Mutations in a minibinder against an arginine decarboxylase

The target, an arginine decarboxylase from the TACK group, had the sequence: MRLVTVPKRAYIAAVSAEGETELNAFDNCLIKAGLPQVSLIKLTSILPPDIEITETPPEDLPLGANVPAIYDYVVSSESGEVISAAIAIGWTDKGPTLVAEYSGRGLNKRVAEERALLRLREMARARNSTILKYSLYSAEHRVEKCGCVLVIVAEIE

The starting design, a 74-residue minibinder, had the sequence: QDRTLSEELGYQLTPEDQEILNKFWKRMEEKRKKRGNGESSSVVLIDGSELSEEDQELFRKFMKIYDKLLDAQQ

Here is the predicted structure of the unmutated complex.
Amino acid sequence: MRLVTVPKRAYIAAVSAEGETELNAFDNCLIKAGLPQVSLIKLTSILPPDIEITETPPEDLPLGANVPAIYDYVVSSESGEVISAAIAIGWTDKGPTLVAEYSGRGLNKRVAEERALLRLREMARARNSTILKYSLYSAEHRVEKCGCVLVIVAEIE
Amino acid sequence: QDRTLSEELGYQLTPEDQEILNKFWKRMEEKRKKRGNGESSSVVLIDGSELSEEDQELFRKFMKIYDKLLDAQQ
Repeated sequence: MRLVTVPKRAYIAAVSAEGETELNAFDNCLIKAGLPQVSLIKLTSILPPDIEITETPPEDLPLGANVPAIYDYVVSSESGEVISAAIAIGWTDKGPTLVAEYSGRGLNKRVAEERALLRLREMARARNSTILKYSLYSAEHRVEKCGCVLVIVAEIE
Repeated sequence: QDRTLSEELGYQLTPEDQEILNKFWKRMEEKRKKRGNGESSSVVLIDGSELSEEDQELFRKFMKIYDKLLDAQQ
């Protein structure tokens, strides 16, 4: 049995949602992202060098499937507060594809994007690599009762 | 309060650098609008095979500004 796998495709989404509780708001983000019936395995920040990204939600994942994913989220119950999250992906000239996420309360989408891109650049510098192309996804949400913003890159193949 | 990283770090960009940041984010907003009307607010920057020479130069200039911001965090 082999425990080391190399994914070929990943699904990316940035969503926000409200809920009756912060946990419910997070669950509603998963539902909105098209991942309502899976169990996420949290990954750190690395994808294979030739990973392909799709914005199309996976269909017909088995109930309770374990889905490895790089994700970050923020929740808040402070009515009127803006919450945001961003995730940046950088394909490099050598080594792995790099992923940087950022989320926070009391900040807008642009701030989250800037911080995610800065982290992505920092990762590339640490590896002496050059980002050849990149993708940037983000969402922001003004909390009504309990809100959540989720950014996710889920390995689907 | 919604401060940018340069504002929070107290790093004063040159007028030229500020113009590059503004142009980069304007370009990103244009691409976001072209990708349309989904619930998620997403921006997908075109991979290197789709970048014009002008866009490649803008990206390089933008990344050099990020180098300055990273150095200022020291």

The site comprised a target helix, from Arg110 to Arg125, and a neighbouring strand, from Leu132 to Ser138. Their leucines and tyrosines offered nonpolar surface among charged side chains. The binder presented three helices and a short strand. All structures and binding outcomes here were computed, and none was measured in the laboratory.

The first mutant was Thr4Asn + Leu45Trp. Binder Thr4 had grazed target Glu114, and Leu45, on the binder's strand, had grazed Tyr134 and Ser135. Predicted binding was essentially unchanged, and the starting design remained the running best. Asn4 stayed peripheral, while Trp45 lay against target Ser135 and Tyr137, its extra bulk bringing no evident benefit.

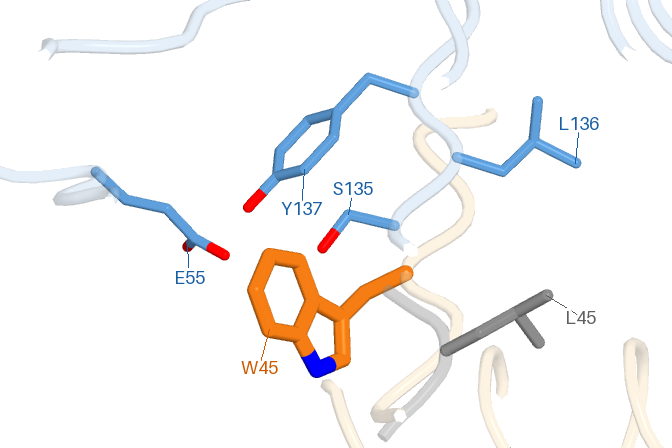
Leu45Trp near target Ser135 and Tyr137, with the old binder overlaid on the new pose; in close-ups the old side chain is gray, the new one orange and target residues blue. Here and below, any dashes link polar atoms that lie close in one sampled model; the text goes by what most predictions agree on, which may be fewer bonds.

Glu8Ala + Phe59Trp altered a first-helix salt bridge to target Arg115 and a third-helix contact with target Tyr134. Predicted affinity stayed about level, and neither mutation was kept. Trp59 still rested on Tyr134, and Ala8 gave up the salt bridge, which therefore seemed dispensable.

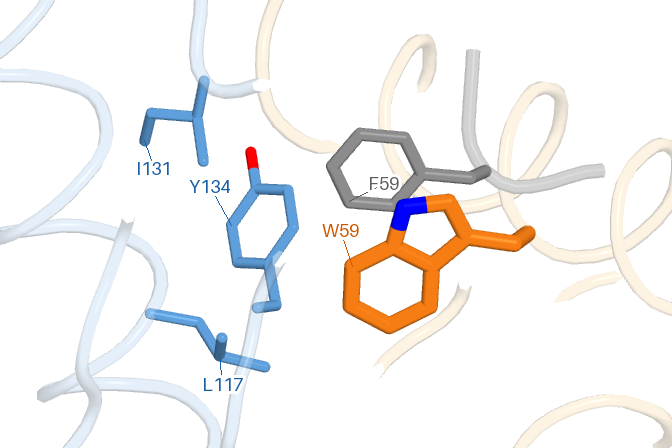
Phe59Trp beside target Leu117, Ile131 and Tyr134.

Trp25Tyr + Arg32Gln + Ser41Met came next. From the binder's second helix, Trp25 had covered target Arg110, Glu113, Glu114, Leu117 and Leu136, and Arg32 had paired with Glu113 near Lys109. Loop residue Ser41 had only skirted the target around Ser138. The mutant was predicted to bind more weakly and was discarded. It could not be placed reliably. A smaller ring and a lost charge were both plausible causes.

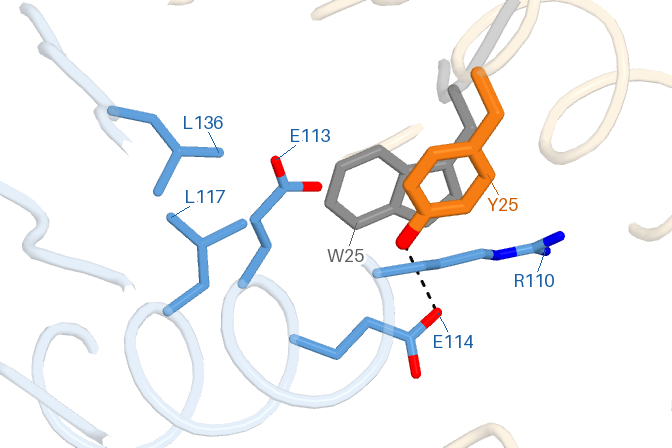
Trp25Tyr with target Arg110, Glu113, Glu114, Leu117 and Leu136.

Asp67Asn + Leu70Phe changed the binder's third helix, where Asp67 had formed salt bridges with target Arg121 and Arg125, and Leu70 had nestled among those arginines, Leu118 and Glu122. Predicted affinity decreased, so the starting design stood. The pose was again uncertain. Neutralizing the acid may have weakened attraction to the arginines, or the rigid ring may have fitted poorly.

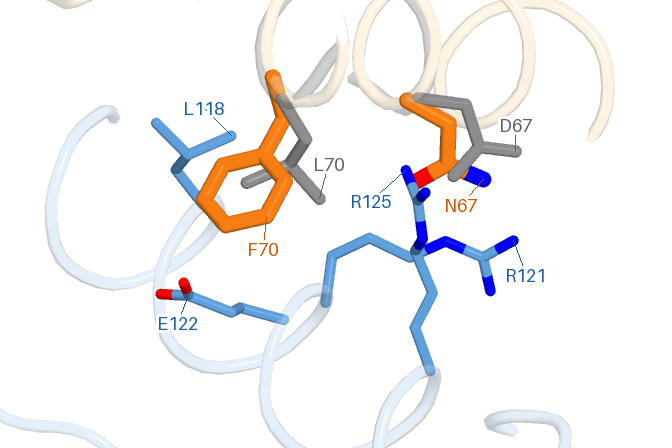
Leu70Phe and Asp67Asn near target Leu118, Arg121, Glu122 and Arg125, with the mutant overlaid on the earlier pose.

Thr4Arg, made alone, revisited the binder loop residue at the fringe of target Glu114. The modelled interface improved, and this mutant became the running best. Arg4 lay against target Arg110 despite their like charges, while binder Asp2 gained a hydrogen bond to target Tyr102 and binder Met63 reached Leu117. The long side chain perhaps added enough packing to outweigh the repulsion.

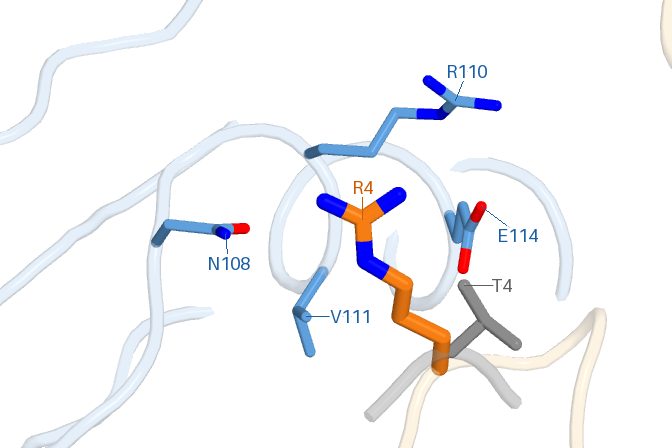
Thr4Arg among target Asn108, Arg110, Val111 and Glu114.

Leu9Gln replaced a first-helix residue with no persistent target contact. Predicted affinity was much lower, and the mutation was rejected. No dependable pose emerged. The leucine may have supported the binder's own fold, a role a polar amide would fill poorly.

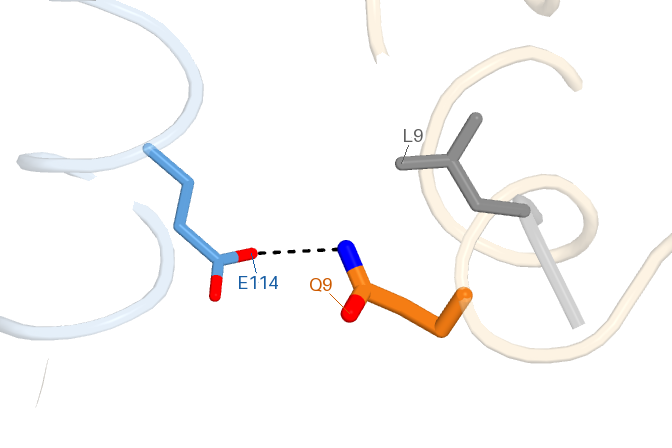
Leu9Gln with target Glu114.

In Lys33Arg + Ser40Glu, neither original residue, one in the binder's second helix and one in the following loop, had held a lasting contact. Predicted binding was reduced, and both mutations were dropped. Arg33 remained unengaged, but Glu40 formed a salt bridge with target Lys32 and hydrogen bonds with Ser16 and Glu140. Binder Leu5, Met63 and Asp67 each lost a contact with the target helix, which may have outweighed those gains.

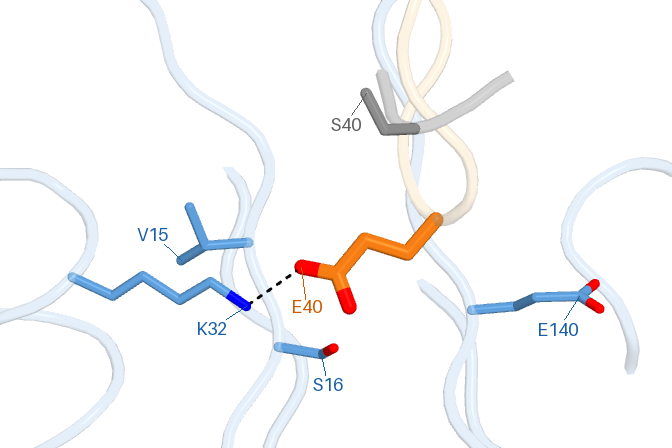
Ser40Glu near target Ser16, Lys32 and Glu140, with the old binder overlaid on the new pose.

Glu8Gln + Arg35Lys + Arg60Gln involved all three binder helices, whose original residues had respectively paired with target Arg115, paired with Glu55 and leaned on Thr130. Predicted affinity hardly moved, and the running best stood. Lys35 preserved its salt bridge, Gln60 hydrogen-bonded to the backbone of target Ile131, and Gln8 only brushed Arg115.

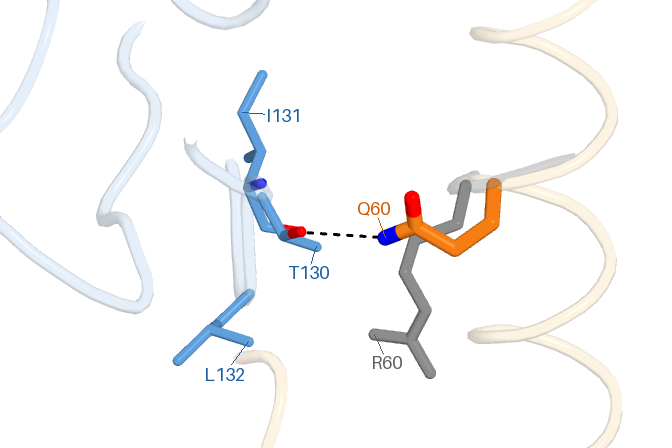
Arg60Gln beside target Thr130, Ile131 and Leu132.

Glu8Asp shortened the acid paired with target Arg115 by one carbon. This mutant was predicted to bind far more weakly and was set aside. Asp8 made no stable contact, and binder Asp2 lost its bond to target Tyr102. The missing salt bridge was an insufficient explanation, since the alanine and glutamine mutants had also lacked it. Aspartate's poor helix-forming tendency may instead have unsettled this segment.

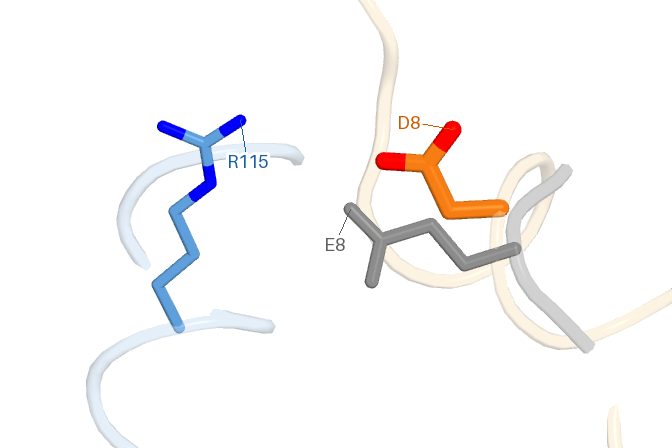
Glu8Asp with target Arg115.

Val43Gly + Met63Phe combined a strand position that had grazed target Ala14, Ser138 and Ala139 with a third-helix position resting on Leu117 and Arg121. Predicted affinity increased, and both mutations joined Thr4Arg in the running best. Phe63 contacted target Arg121 and Tyr134, while Gly43 skimmed Leu136 and Tyr137. Binder Arg4 now paired with target Glu114, and binder Val44 gained a backbone hydrogen bond to Ser135. The ring may have filled the space between target helix and strand, or glycine may have let the binder's strand settle; the effects were not separated.

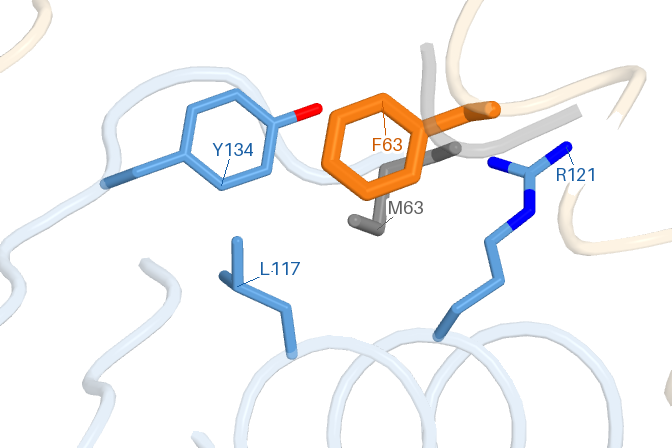
Met63Phe among target Leu117, Arg121 and Tyr134.

Asp67Val + Leu70Ala returned to the binder acid facing target Arg121 and Arg125 and the leucine lodged beside Leu118. The modelled interface deteriorated sharply, and the pair was not retained. Val67 and Ala70 made only glancing contacts, and binder Asp71 also lost its salt bridge to Arg125. Removing charge and nonpolar bulk together probably loosened this end of the helix.

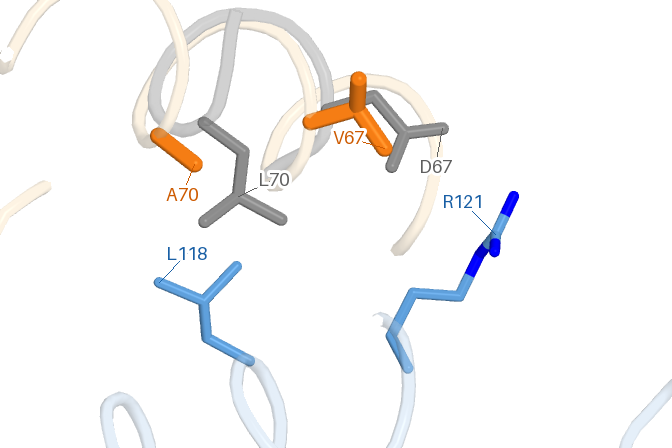
Leu70Ala and Asp67Val near target Leu118 and Arg121, with the old binder overlaid on the new pose.

Ile46Val trimmed a binder strand residue that met target Tyr134 through both side-chain packing and a backbone hydrogen bond. Predicted binding was much the same, so isoleucine stayed. Valine, also branched and suited to strands, preserved both interactions.

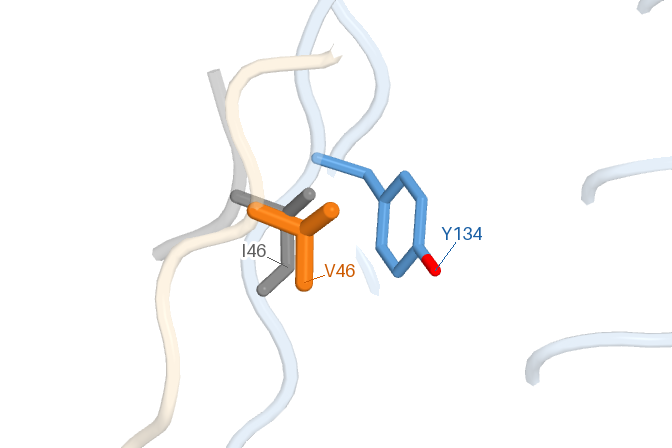
Ile46Val beside target Tyr134.

Asp2Ser + Glu39Pro altered two binder loops. Asp2 had hydrogen-bonded to target Tyr102 and touched Leu107, whereas Glu39 had no regular partner. With predicted affinity about equal, neither mutation was adopted. Ser2 only brushed target Asn108 and Val111, Pro39 stayed unengaged, and binder Arg4 lost its salt bridge, suggesting that these terminal contacts contributed little.

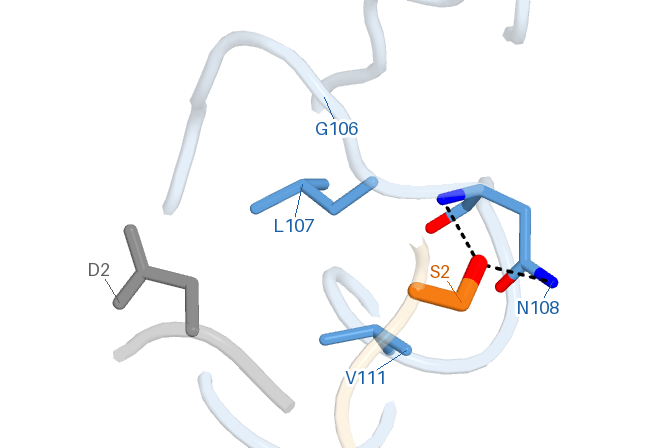
Asp2Ser near target Leu107, Asn108 and Val111, with the old binder overlaid on the new pose.

In Arg3Lys + Leu45Thr, binder Arg3 had made a backbone hydrogen bond with target Arg115, and Leu45 had by now settled against Trp91, Lys133 and Ser135. The modelled interface was comparable, leaving the running best in place. Lys3 lost the hydrogen bond. Thr45 left Trp91 but kept Lys133 and hydrogen-bonded to Ser135, apparently an even exchange.

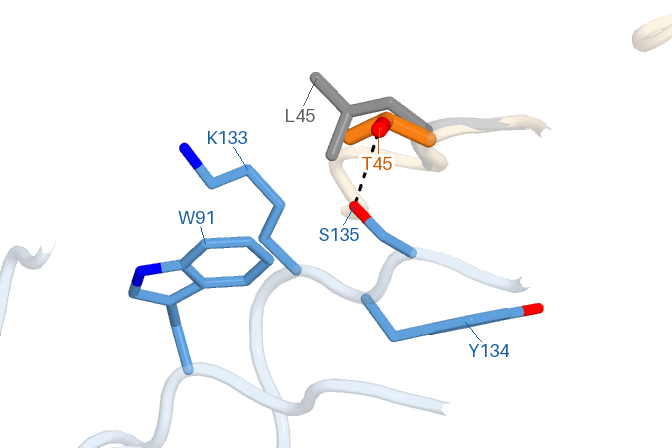
Leu45Thr with target Trp91, Lys133 and Ser135.

Leu9Gln was then made in the newer running best, where the leucine still had no sustained target contact. Predicted affinity decreased steeply, and leucine was retained. Gln9 did not engage the target either, but binder Trp25 lost target Leu117 and binder Leu45 lost Trp91. Such distant shifts were consistent with disturbed packing within the binder.

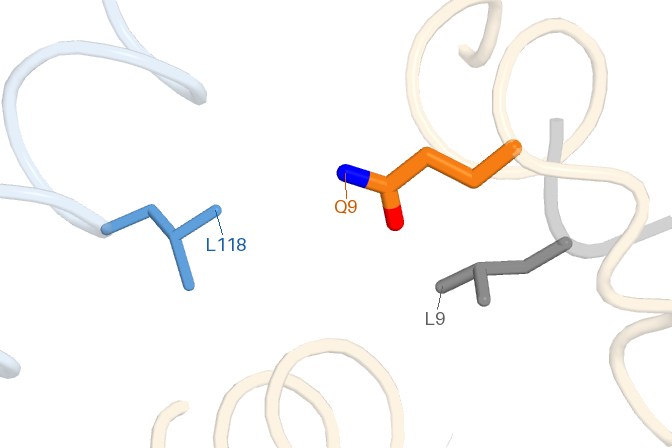
Leu9Gln near target Leu118, with the old binder overlaid on the new pose.

Phe24Met + Ser41Arg + Leu45Thr changed a second-helix residue then resting on target Leu117, a loop residue grazing Glu55, and the strand leucine against Trp91, Lys133 and Ser135. The mutant was predicted to bind more tightly and became the running best. Met24 lay on target Tyr134, Arg41 remained peripheral, and Thr45 again hydrogen-bonded to Ser135. Binder Phe59 and Phe63 both reached target Ile131. Flexible methionine may have allowed this cluster to repack, although no mutation could be credited individually.

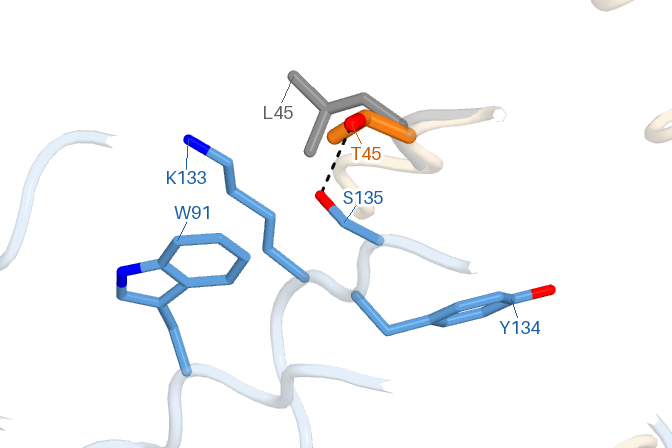
Leu45Thr among target Trp91, Lys133, Tyr134 and Ser135.

That mutant was the best design overall, carrying Thr4Arg + Phe24Met + Ser41Arg + Val43Gly + Leu45Thr + Met63Phe. Its interface was modelled with confidence, and its predicted affinity was far higher than that of the starting design.

Its sequence was: QDRRLSEELGYQLTPEDQEILNKMWKRMEEKRKKRGNGESRSGVTIDGSELSEEDQELFRKFFKIYDKLLDAQQ

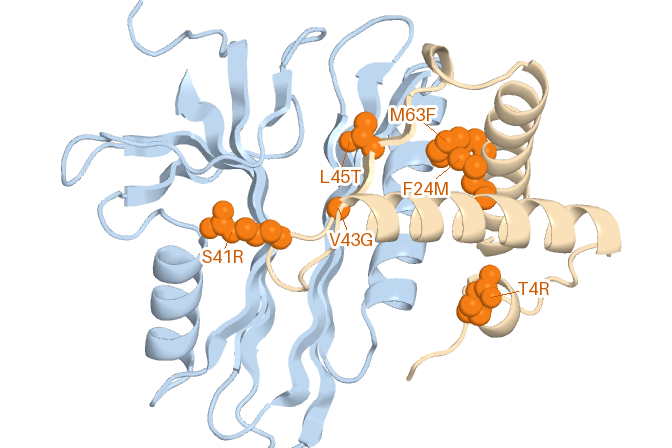
The final complex, with the target pale blue, the binder pale orange and side chains differing from the start shown as orange spheres.

The predictions favored a nonpolar centre with complementary charges at its edges. Binder Trp25 spanned the target's helix and strand, while Met24, Met28, Phe59 and Phe63 surrounded target Tyr134, and Phe62 and Tyr66 covered Leu117. Binder residues 44, 46 and 48 paired through their backbones with target Leu136, Tyr134 and Leu132, and positions 45 and 46 tolerated smaller branched side chains. Target Arg121 and Arg125 were best met by acids at binder positions 67 and 71, with leucine at 70. Basic residues at 32 and 35 matched target Glu113 and Glu55, and arginine was preferred at position 4. The predictions argued against aspartate at 8, glutamine at 9, and the combined replacements that disturbed positions 25 and 32 or 67 and 70. They also gave no reason to seek new loop contacts at the expense of those along the target helix.